# Reading a minibinder interface with YunG, edit by edit

The target is YunG from Hyphomicrobiales: MTFEDEMRVLTCLTEAWSAESSSQWSPHNPAAGQCGVTAALVQDRFGGRILKTRIGSSFHYYNEIAGRRIDFTESQFDEPPDPEDRPALRDEAAADGTPAQFAALTARFDAAWRRRKQGSS

The starting design is a 67-residue minibinder: MTREEAKRRLRQIFNQMGIFAEYMEGLLLAALDMDGEERRKKVDYLMLVVGSFKRRFARDVLEVMSQ

Predicted complex (target, then binder):
Amino acid sequence: MTFEDEMRVLTCLTEAWSAESSSQWSPHNPAAGQCGVTAALVQDRFGGRILKTRIGSSFHYYNEIAGRRIDFTESQFDEPPDPEDRPALRDEAAADGTPAQFAALTARFDAAWRRRKQGSS
Amino acid sequence: MTREEAKRRLRQIFNQMGIFAEYMEGLLLAALDMDGEERRKKVDYLMLVVGSFKRRFARDVLEVMSQ
């Protein structure tokens, strides 16, 4: 995954994040409350591993692709947690949200991704 | 890390900053076409994205410079 691909993924995620994929979503902080479903979607589409770090009594989920840490939802934090880079299972990350939230995110992401691959010219 | 390796790593890090800058410029220019309230919300979010990138950039540079 090139850095340009990373920016395209982030753009599509920004369009895909909604109140349907997280109850914490807002226009000011669209990534809020959906790190698990986002990490699972990114792994499904682009491969790599899911990583996690402790945050309070829970976990923050993010990705590793081609040996590089990538946290697409880091923007939700004023002070992001220190990345412990602990491995996480795909189903663990997806279960951080609901099946309906994951499905909504997936459908919207795939639509945005498809438009950008074909609509740029 | 050798000096040659550090030079290559720093070049890659600054190349990513250049790509990020072009990306952000494009998004900010597009935000100018939004109405005032929508524009303000979009800019607020884009500044969070800039903050996230700044933290990544700093970590990458400090890793190279600590070798």

Every structure and outcome here comes from computation, and none has been measured.

## 1. F20Y

Phe20, in the binder's first helix, rests against the target's Phe3 and Met7. What happens when F20Y adds a hydroxyl to its ring?

Result: Predicted affinity falls sharply, and the mutant cannot be placed reliably on the target. A polar group is probably costly to bury against these nonpolar side chains. The starting sequence remains the working design.

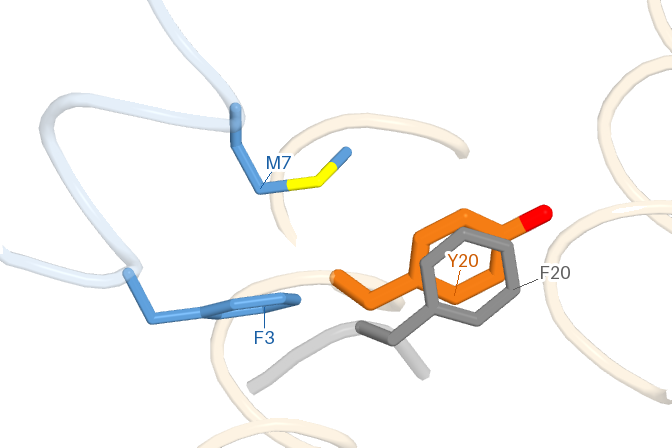
F20Y near the target's Phe3 and Met7, with the old side chain gray, the new one orange and target residues blue. These views use one predicted model apiece and draw its polar contacts as dashes; the description keeps to bonds found in a majority of the models.

## 2. L48F

Leu48, in the binder's second helix, only grazes the target's His28 and Ser75. How does the larger, aromatic side chain of L48F fare?

Result: The mutant is a far poorer predicted binder, with no dependable binding arrangement. There may be too little room here for a rigid ring. Leu48 stays.

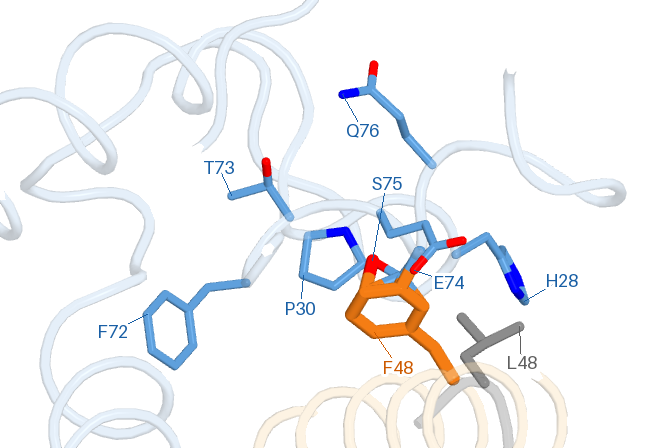
L48F among target residues including His28, Pro30 and Ser75.

## 3. S52N

The binder's Ser52, in helix 2, hydrogen-bonds to the target's Glu74. What follows when S52N trades its hydroxyl for an amide?

Result: The edit is predicted to impair binding severely, leaving the geometry of the complex uncertain. Asparagine can also donate hydrogen bonds, but its shape may hold the polar atoms where they find poor partners. The edit is dropped.

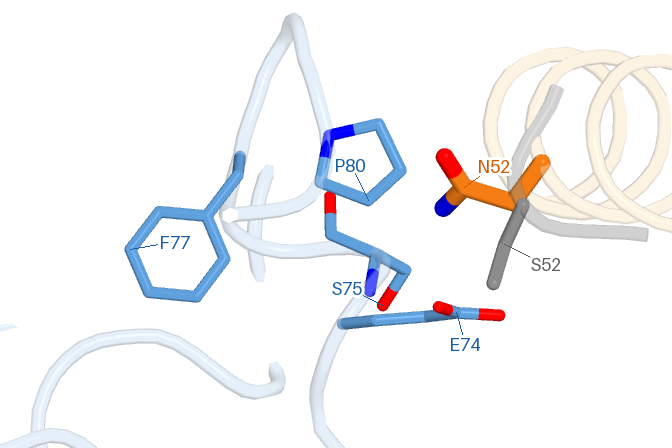
S52N beside the target's Glu74, Ser75, Phe77 and Pro80.

## 4. Y45W

Tyr45, in binder helix 2, lies against the target's Thr14 and Pro30 and hydrogen-bonds to that threonine. What does the double ring of Y45W do here?

Result: Predicted affinity is much lower, and no trustworthy placement emerges. Tryptophan is wider and lacks the hydroxyl, and either difference could spoil the fit. Tyr45 is kept.

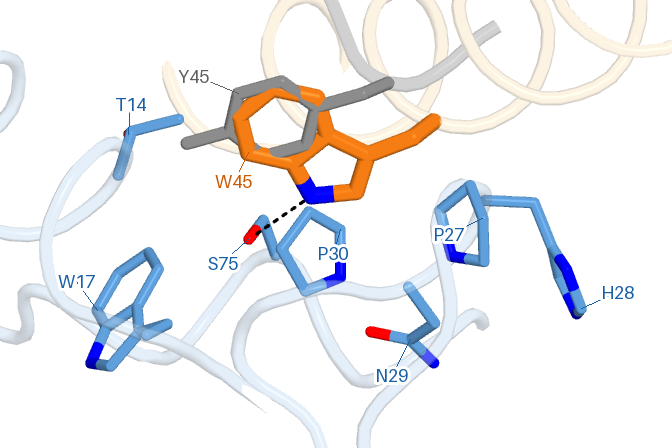
Y45W with nearby target residues, including Thr14, Trp17 and Pro30.

## 5. Y45F

Y45F retains the binder ring that meets the target's Thr14 and Pro30, removing only the hydroxyl bonded to Thr14. Does that matter?

Result: The mutant is predicted to bind more weakly. Phe45 still meets both target residues and adds Trp17, while the binder's Tyr23 gains contact with the target's Glu4 and Arg8, including a hydrogen bond to the Glu4 backbone. These gains apparently do not repay the loss of the hydroxyl in this arrangement, and Tyr45 stays.

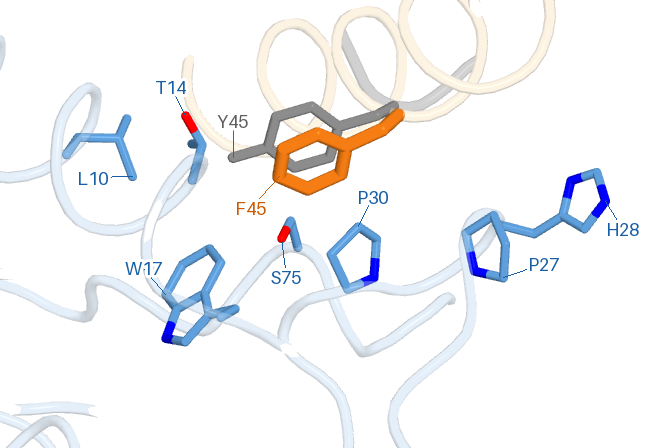
Y45F among target residues including Thr14, Trp17 and Pro30.

## 6. Y23F

Tyr23, in binder helix 1, touches the target's Met7 and hydrogen-bonds to its Thr11. What happens when Y23F removes this hydroxyl?

Result: Predicted affinity rises, and the mutant becomes the working design. Phe23 gives up the hydrogen bond and lies against the target's Met7 and Arg8. In binder helix 2, Phe53 now reaches the target's Met7 and Leu10, and Phe57 reaches the target's Phe3. Broader nonpolar packing plausibly outweighs the missing bond.

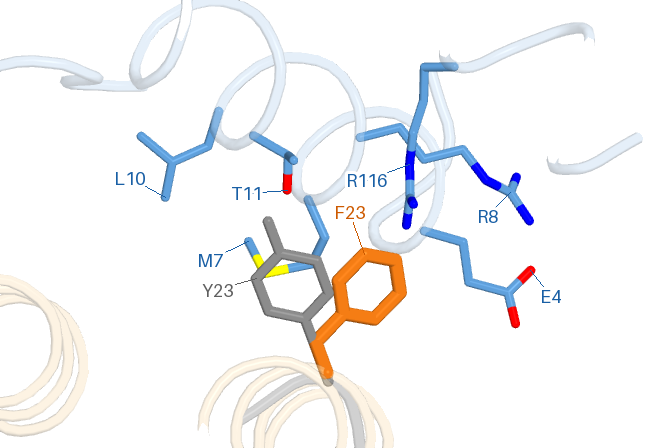
Y23F facing target residues including Met7, Arg8 and Thr11.

## 7. L48Y and R55E

In binder helix 2, Leu48 touches the target's Ser75, while Arg55 forms a salt bridge with the target's Glu74 and leans on its Pro80. L48Y introduces a ring and R55E reverses a charge. What is their joint effect?

Result: The pair is predicted to impair binding greatly, and no reliable complex forms in the model. Repulsion from the target's Glu74 and crowding at binder position 48 are both plausible, but cannot be separated. Neither edit is kept.

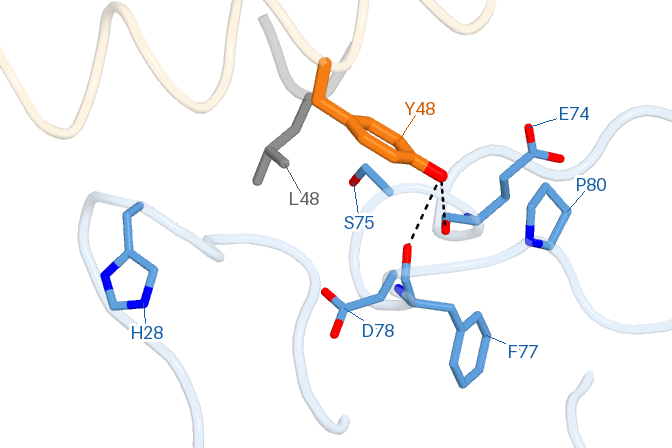
L48Y near target residues including His28, Glu74 and Ser75.

## 8. F23H and Y45W

The binder's Phe23 meets the target's Met7 and Arg8, and binder Tyr45 meets the target's Thr14 and Pro30. What if F23H makes the first ring smaller and more polar while Y45W enlarges the second?

Result: This is a far poorer predicted binder, with an unresolved position on the target. Y45W was very damaging alone and could account for the drop, so little can be concluded about histidine. Both edits are discarded.

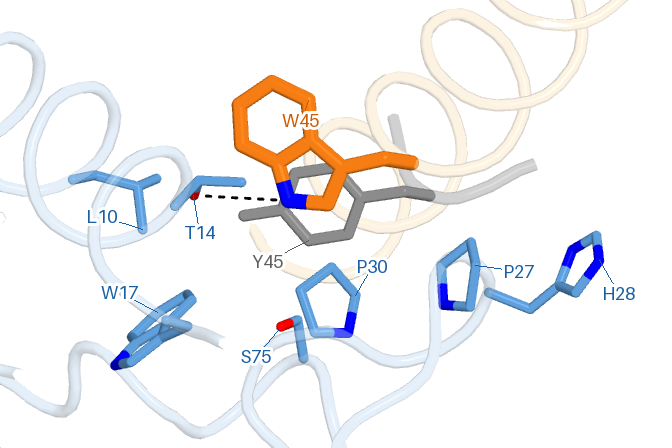
Y45W beside target residues including Leu10, Thr14 and Pro30.

## 9. V49T and R55M

Val49, in binder helix 2, brushes the target's Leu10 and Ser75, and binder Arg55 pairs with the target's Glu74. How does the design respond when V49T adds a hydroxyl and R55M removes the charge?

Result: Predicted affinity falls steeply, and the mutant has no convincing placement. Methionine cannot form the salt bridge, and threonine may be too polar beside a leucine, so either edit could be responsible. The working design is unchanged.

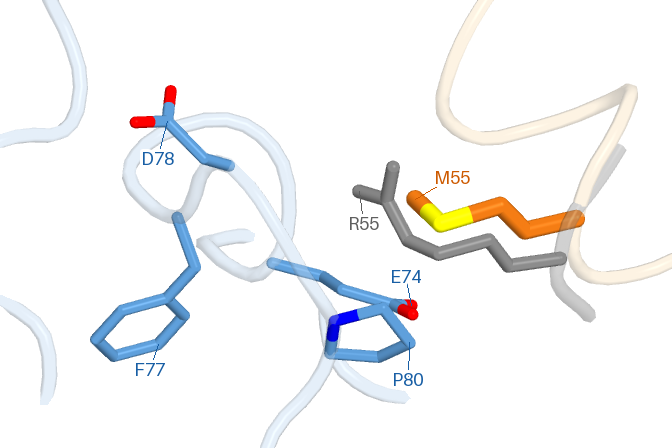
R55M near the target's Glu74, Phe77, Asp78 and Pro80.

## 10. L48Q and R55V

L48Q puts an amide where the binder's Leu48 touches the target's Ser75. R55V puts a short, neutral side chain where binder Arg55 engages the target's Glu74 and Pro80. How does this exchange work out?

Result: The mutant is predicted to bind much more weakly and is set aside. Gln48 hydrogen-bonds to the target's Asp78 and Ser75 backbone, while Val55 keeps only the Pro80 contact. The binder's Phe53 and Phe57 lose the packing gained with Y23F. The new hydrogen bonds seem insufficient to offset the lost salt bridge and packing.

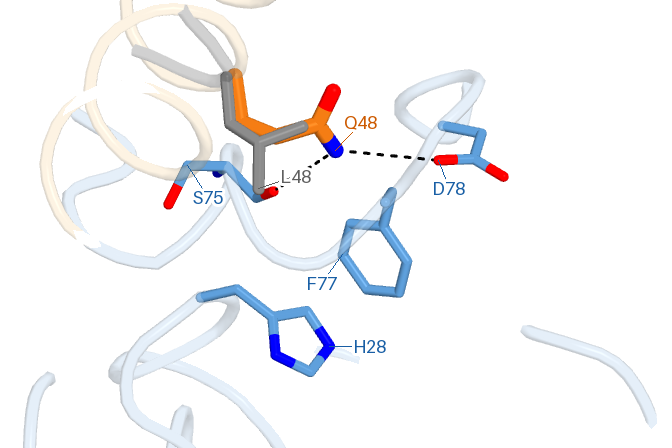
L48Q with the target's His28, Ser75, Phe77 and Asp78.

## 11. F23Y and V61I

F23Y returns the hydroxyl to the binder ring lying against the target's Met7 and Arg8. V61I enlarges Val61, a residue of binder helix 2 with no consistent target contact. What do they do together?

Result: The mutant is a better predicted binder, and both edits enter the working design. Tyr23 touches the target's Met7 and Leu10 and again hydrogen-bonds to its Thr11. This sequence differs from the start only by V61I, yet outranks a design that beat the start, which points to isoleucine as helpful. The contacts do not explain why, since Ile61 has no lasting target partner either.

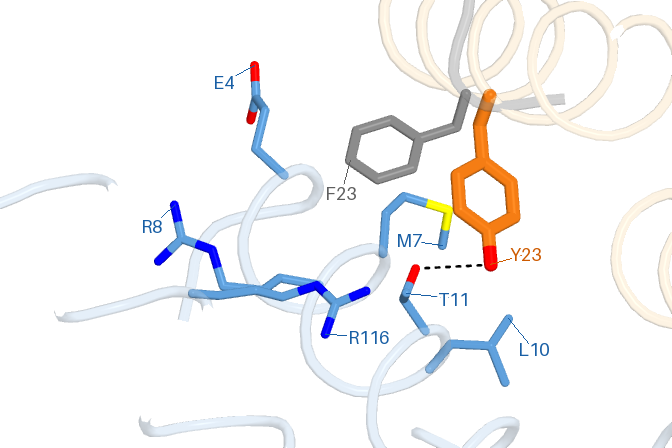
F23Y facing target residues including Met7, Leu10 and Thr11.

## 12. Y45L

The binder's Tyr45 still sits against the target's Thr14 and Pro30, hydrogen-bonded to the former. What happens when Y45L replaces it with a branched aliphatic side chain?

Result: Predicted affinity is far lower. Leu45 touches the target's Thr14, Trp17 and Pro30, and binder helix 1 gains some packing. However, the binder's Tyr23 loses its bond to the target's Thr11, and the target's Glu74 loses its salt bridge to binder Arg55 and its packing with binder Ser52. Tyr45 may help seat the whole binder, and it is retained.

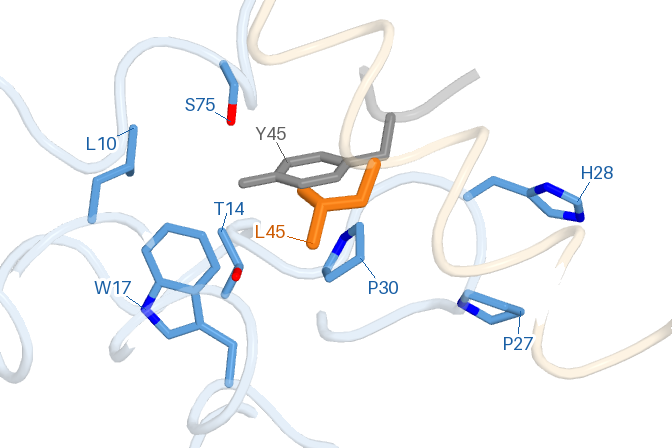
Y45L among target residues including Thr14, Trp17 and Pro30.

## 13. L48S

In the working design, Leu48 contacts the target's Asn29 and Ser75. What comes of making it small and polar with L48S?

Result: Predicted affinity is about the same. Ser48 keeps only the contact with the target's Ser75, suggesting that leucine's bulk contributes little here. With no clear gain, Leu48 stays.

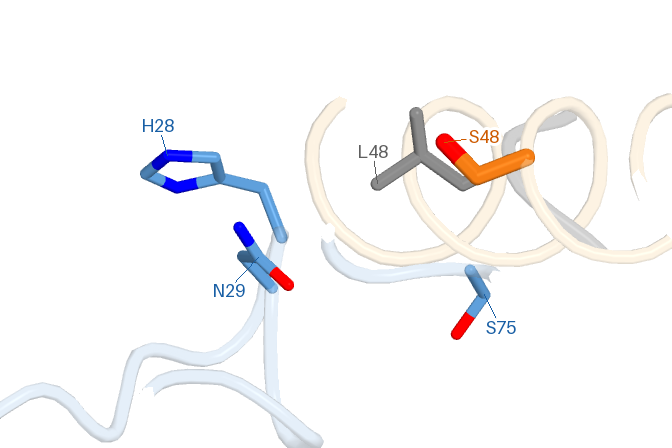
L48S beside the target's His28, Asn29 and Ser75.

## 14. Y23N

The binder's Tyr23 covers the target's Met7 and Leu10 and bonds to its Thr11. How does Y23N, with a shorter hydrogen-bonding side chain, compare?

Result: The mutant is predicted to bind far more weakly. Asn23 reaches only the target's Met7, which binder Phe20 now also touches. Since phenylalanine served well at position 23 without a hydrogen bond, the missing ring is the likelier cause. Tyr23 is kept.

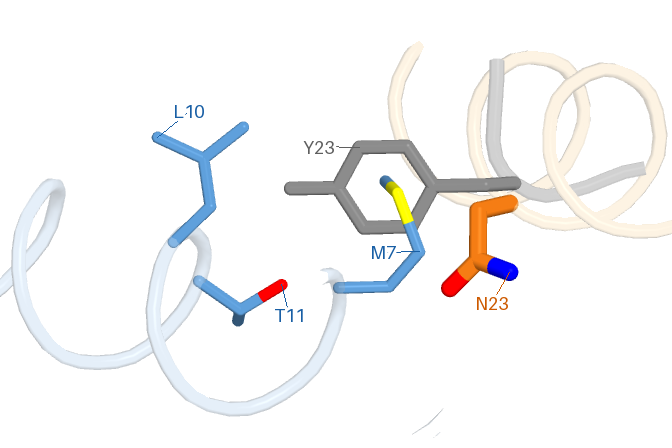
Y23N near the target's Met7, Leu10 and Thr11.

## 15. S52N

With Ile61 in place, the binder's Ser52 nestles against the target's Glu74 and Ser75 and hydrogen-bonds to Glu74. How does S52N fare in this background?

Result: Predicted affinity again falls sharply, and the edit is dropped. Asn52 touches the target's Glu74 without a hydrogen bond, and the binder's Arg55 and Arg59 lose their salt bridges to it. Binder Leu48 also parts from the target's Ser75. The amide appears to disturb the whole network around this glutamate.

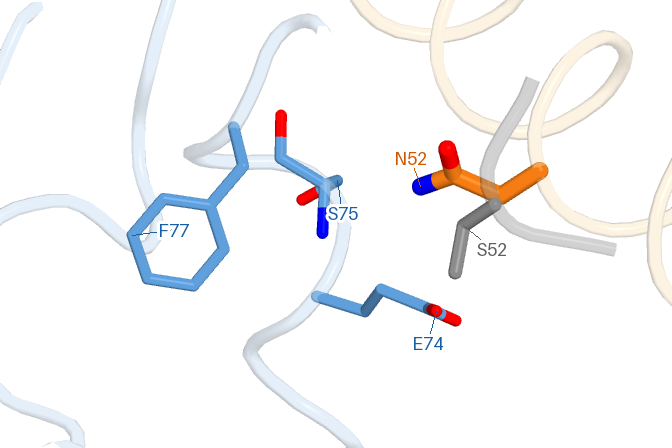
S52N with the target's Glu74, Ser75 and Phe77.

## 16. Q16N

Gln16, in binder helix 1, lies against the target's Phe3. Does shortening it by one carbon with Q16N make a difference?

Result: Predicted binding is essentially unchanged. Asn16 still reaches the target's Phe3, so exact length seems unimportant here. The working design keeps Gln16.

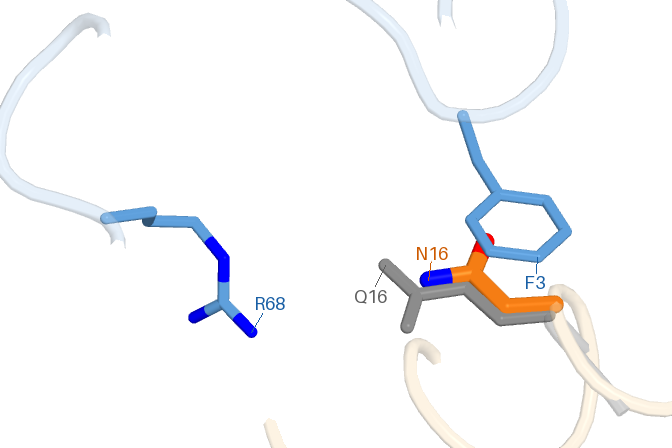
Q16N near the target's Phe3 and Arg68.

## 17. R59L

Arg59, in binder helix 2, forms a salt bridge with the target's Glu74 but also sits near the target's positively charged Arg69. What is the balance when R59L removes both attraction and repulsion?

Result: The mutant is a much poorer predicted binder. Leu59 finds no stable partner, and the binder's Leu48 and Ser52 lose packing against the target's Ser75 and Glu74 respectively, although binder Phe20 gains the target's Met7. The salt bridge is probably worth more than the repulsion costs. Arg59 stays.

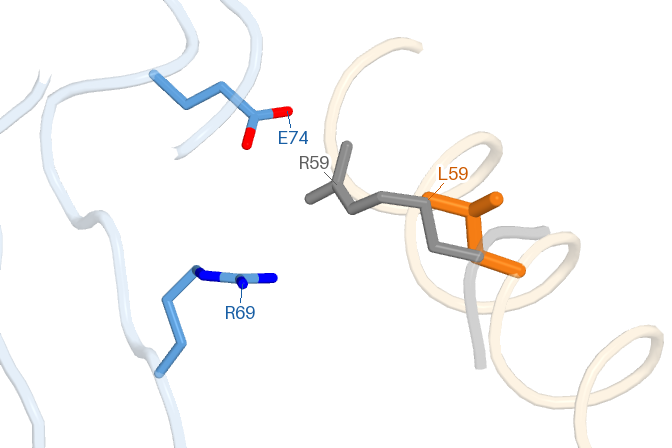
R59L beside the target's Arg69 and Glu74.

## 18. S52D and F57A

S52D places a negative charge where the binder's Ser52 bonds to the target's Glu74. F57A removes the binder ring that meets the target's Phe3. What does the combination do?

Result: It is predicted to impair binding severely, with no credible bound arrangement. Repulsion between carboxylates and lost nonpolar contact are both reasonable explanations, though neither is tested alone. Neither edit is carried forward.

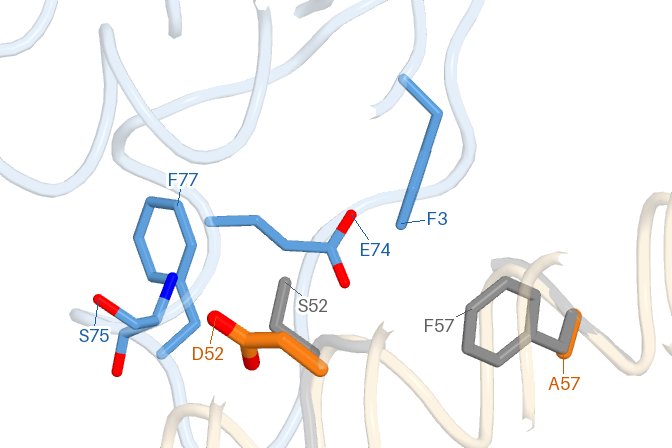
S52D and F57A laid onto the earlier design's pose, with the target's Phe3, Glu74, Ser75 and Phe77.

## 19. S52Y

The binder's Ser52 offers its hydroxyl to the target's Glu74 and also touches the target's Ser75. What happens when S52Y puts the hydroxyl at the end of an aromatic ring?

Result: The mutant is predicted to bind more tightly and becomes the working design. The binder shifts, with Tyr52 hydrogen-bonding to the target's Glu6 and lying against its Glu6, Leu10, Phe72 and Glu74. The binder's Phe20 and Tyr23 gain contact with the target's Met7 and Arg8 respectively, and binder Lys42 forms a salt bridge with the target's Glu15.

In exchange, binder Ile19 leaves the target's Glu4, binder Lys41 leaves the target's Pro27, and binder Tyr45 loses its hydrogen bond to the target's Thr14. Tyrosine at 52 probably helps by reaching nonpolar surface and a polar partner that shorter side chains miss.

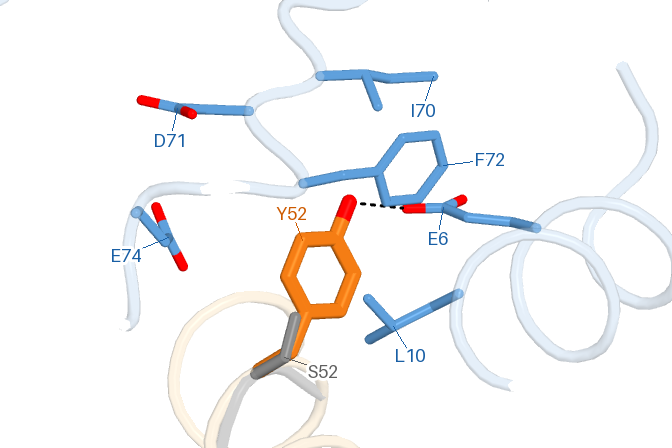
S52Y with the old binder laid onto the new pose, near target residues including Glu6, Leu10, Phe72 and Glu74.

## The best design

The best design is a far better predicted binder than the start, and its interface is modelled with confidence. It carries S52Y and V61I, position 23 having returned to tyrosine.

Its sequence is: MTREEAKRRLRQIFNQMGIFAEYMEGLLLAALDMDGEERRKKVDYLMLVVGYFKRRFARDILEVMSQ

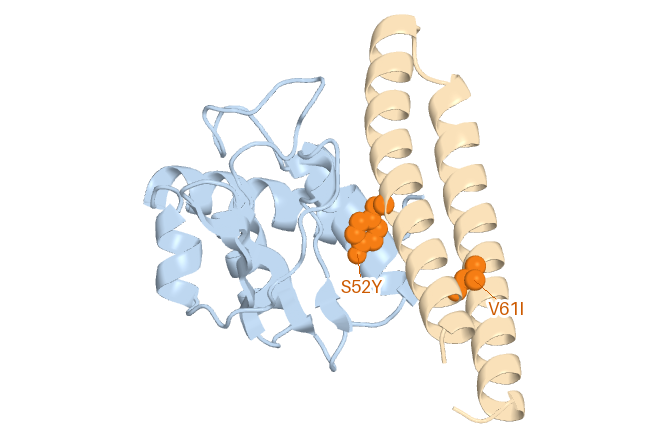
The whole final complex, with the target pale blue, the binder pale orange and the side chains changed by S52Y and V61I as orange spheres.

## What YunG wants from a binder

The predictions favor aromatic side chains along the target's helical surface of Phe3, Met7 and Leu10, supplied by the binder's Phe20, Tyr23, Tyr52, Phe53 and Phe57. Binder position 20 prefers phenylalanine to tyrosine, whereas 23 accepts either but fares badly with asparagine. At 52, tyrosine does best, combining packing with a hydrogen bond to the target's Glu6, and asparagine is strongly disfavored.

Against the target's Thr14 and Pro30, the predictions favor tyrosine at binder position 45 over phenylalanine, and far over leucine or tryptophan, although those comparisons precede the shift that removes its hydrogen bond. They also favor positive charge facing the target's Glu74. The evidence is direct for the binder's Arg59 and only suggestive for its Arg55, which was always changed alongside another residue.

Binder position 16 tolerates a shorter amide, and 48 tolerates serine, but a ring at 48 is best avoided. Isoleucine is favored at binder position 61, even without a consistent contact with the target.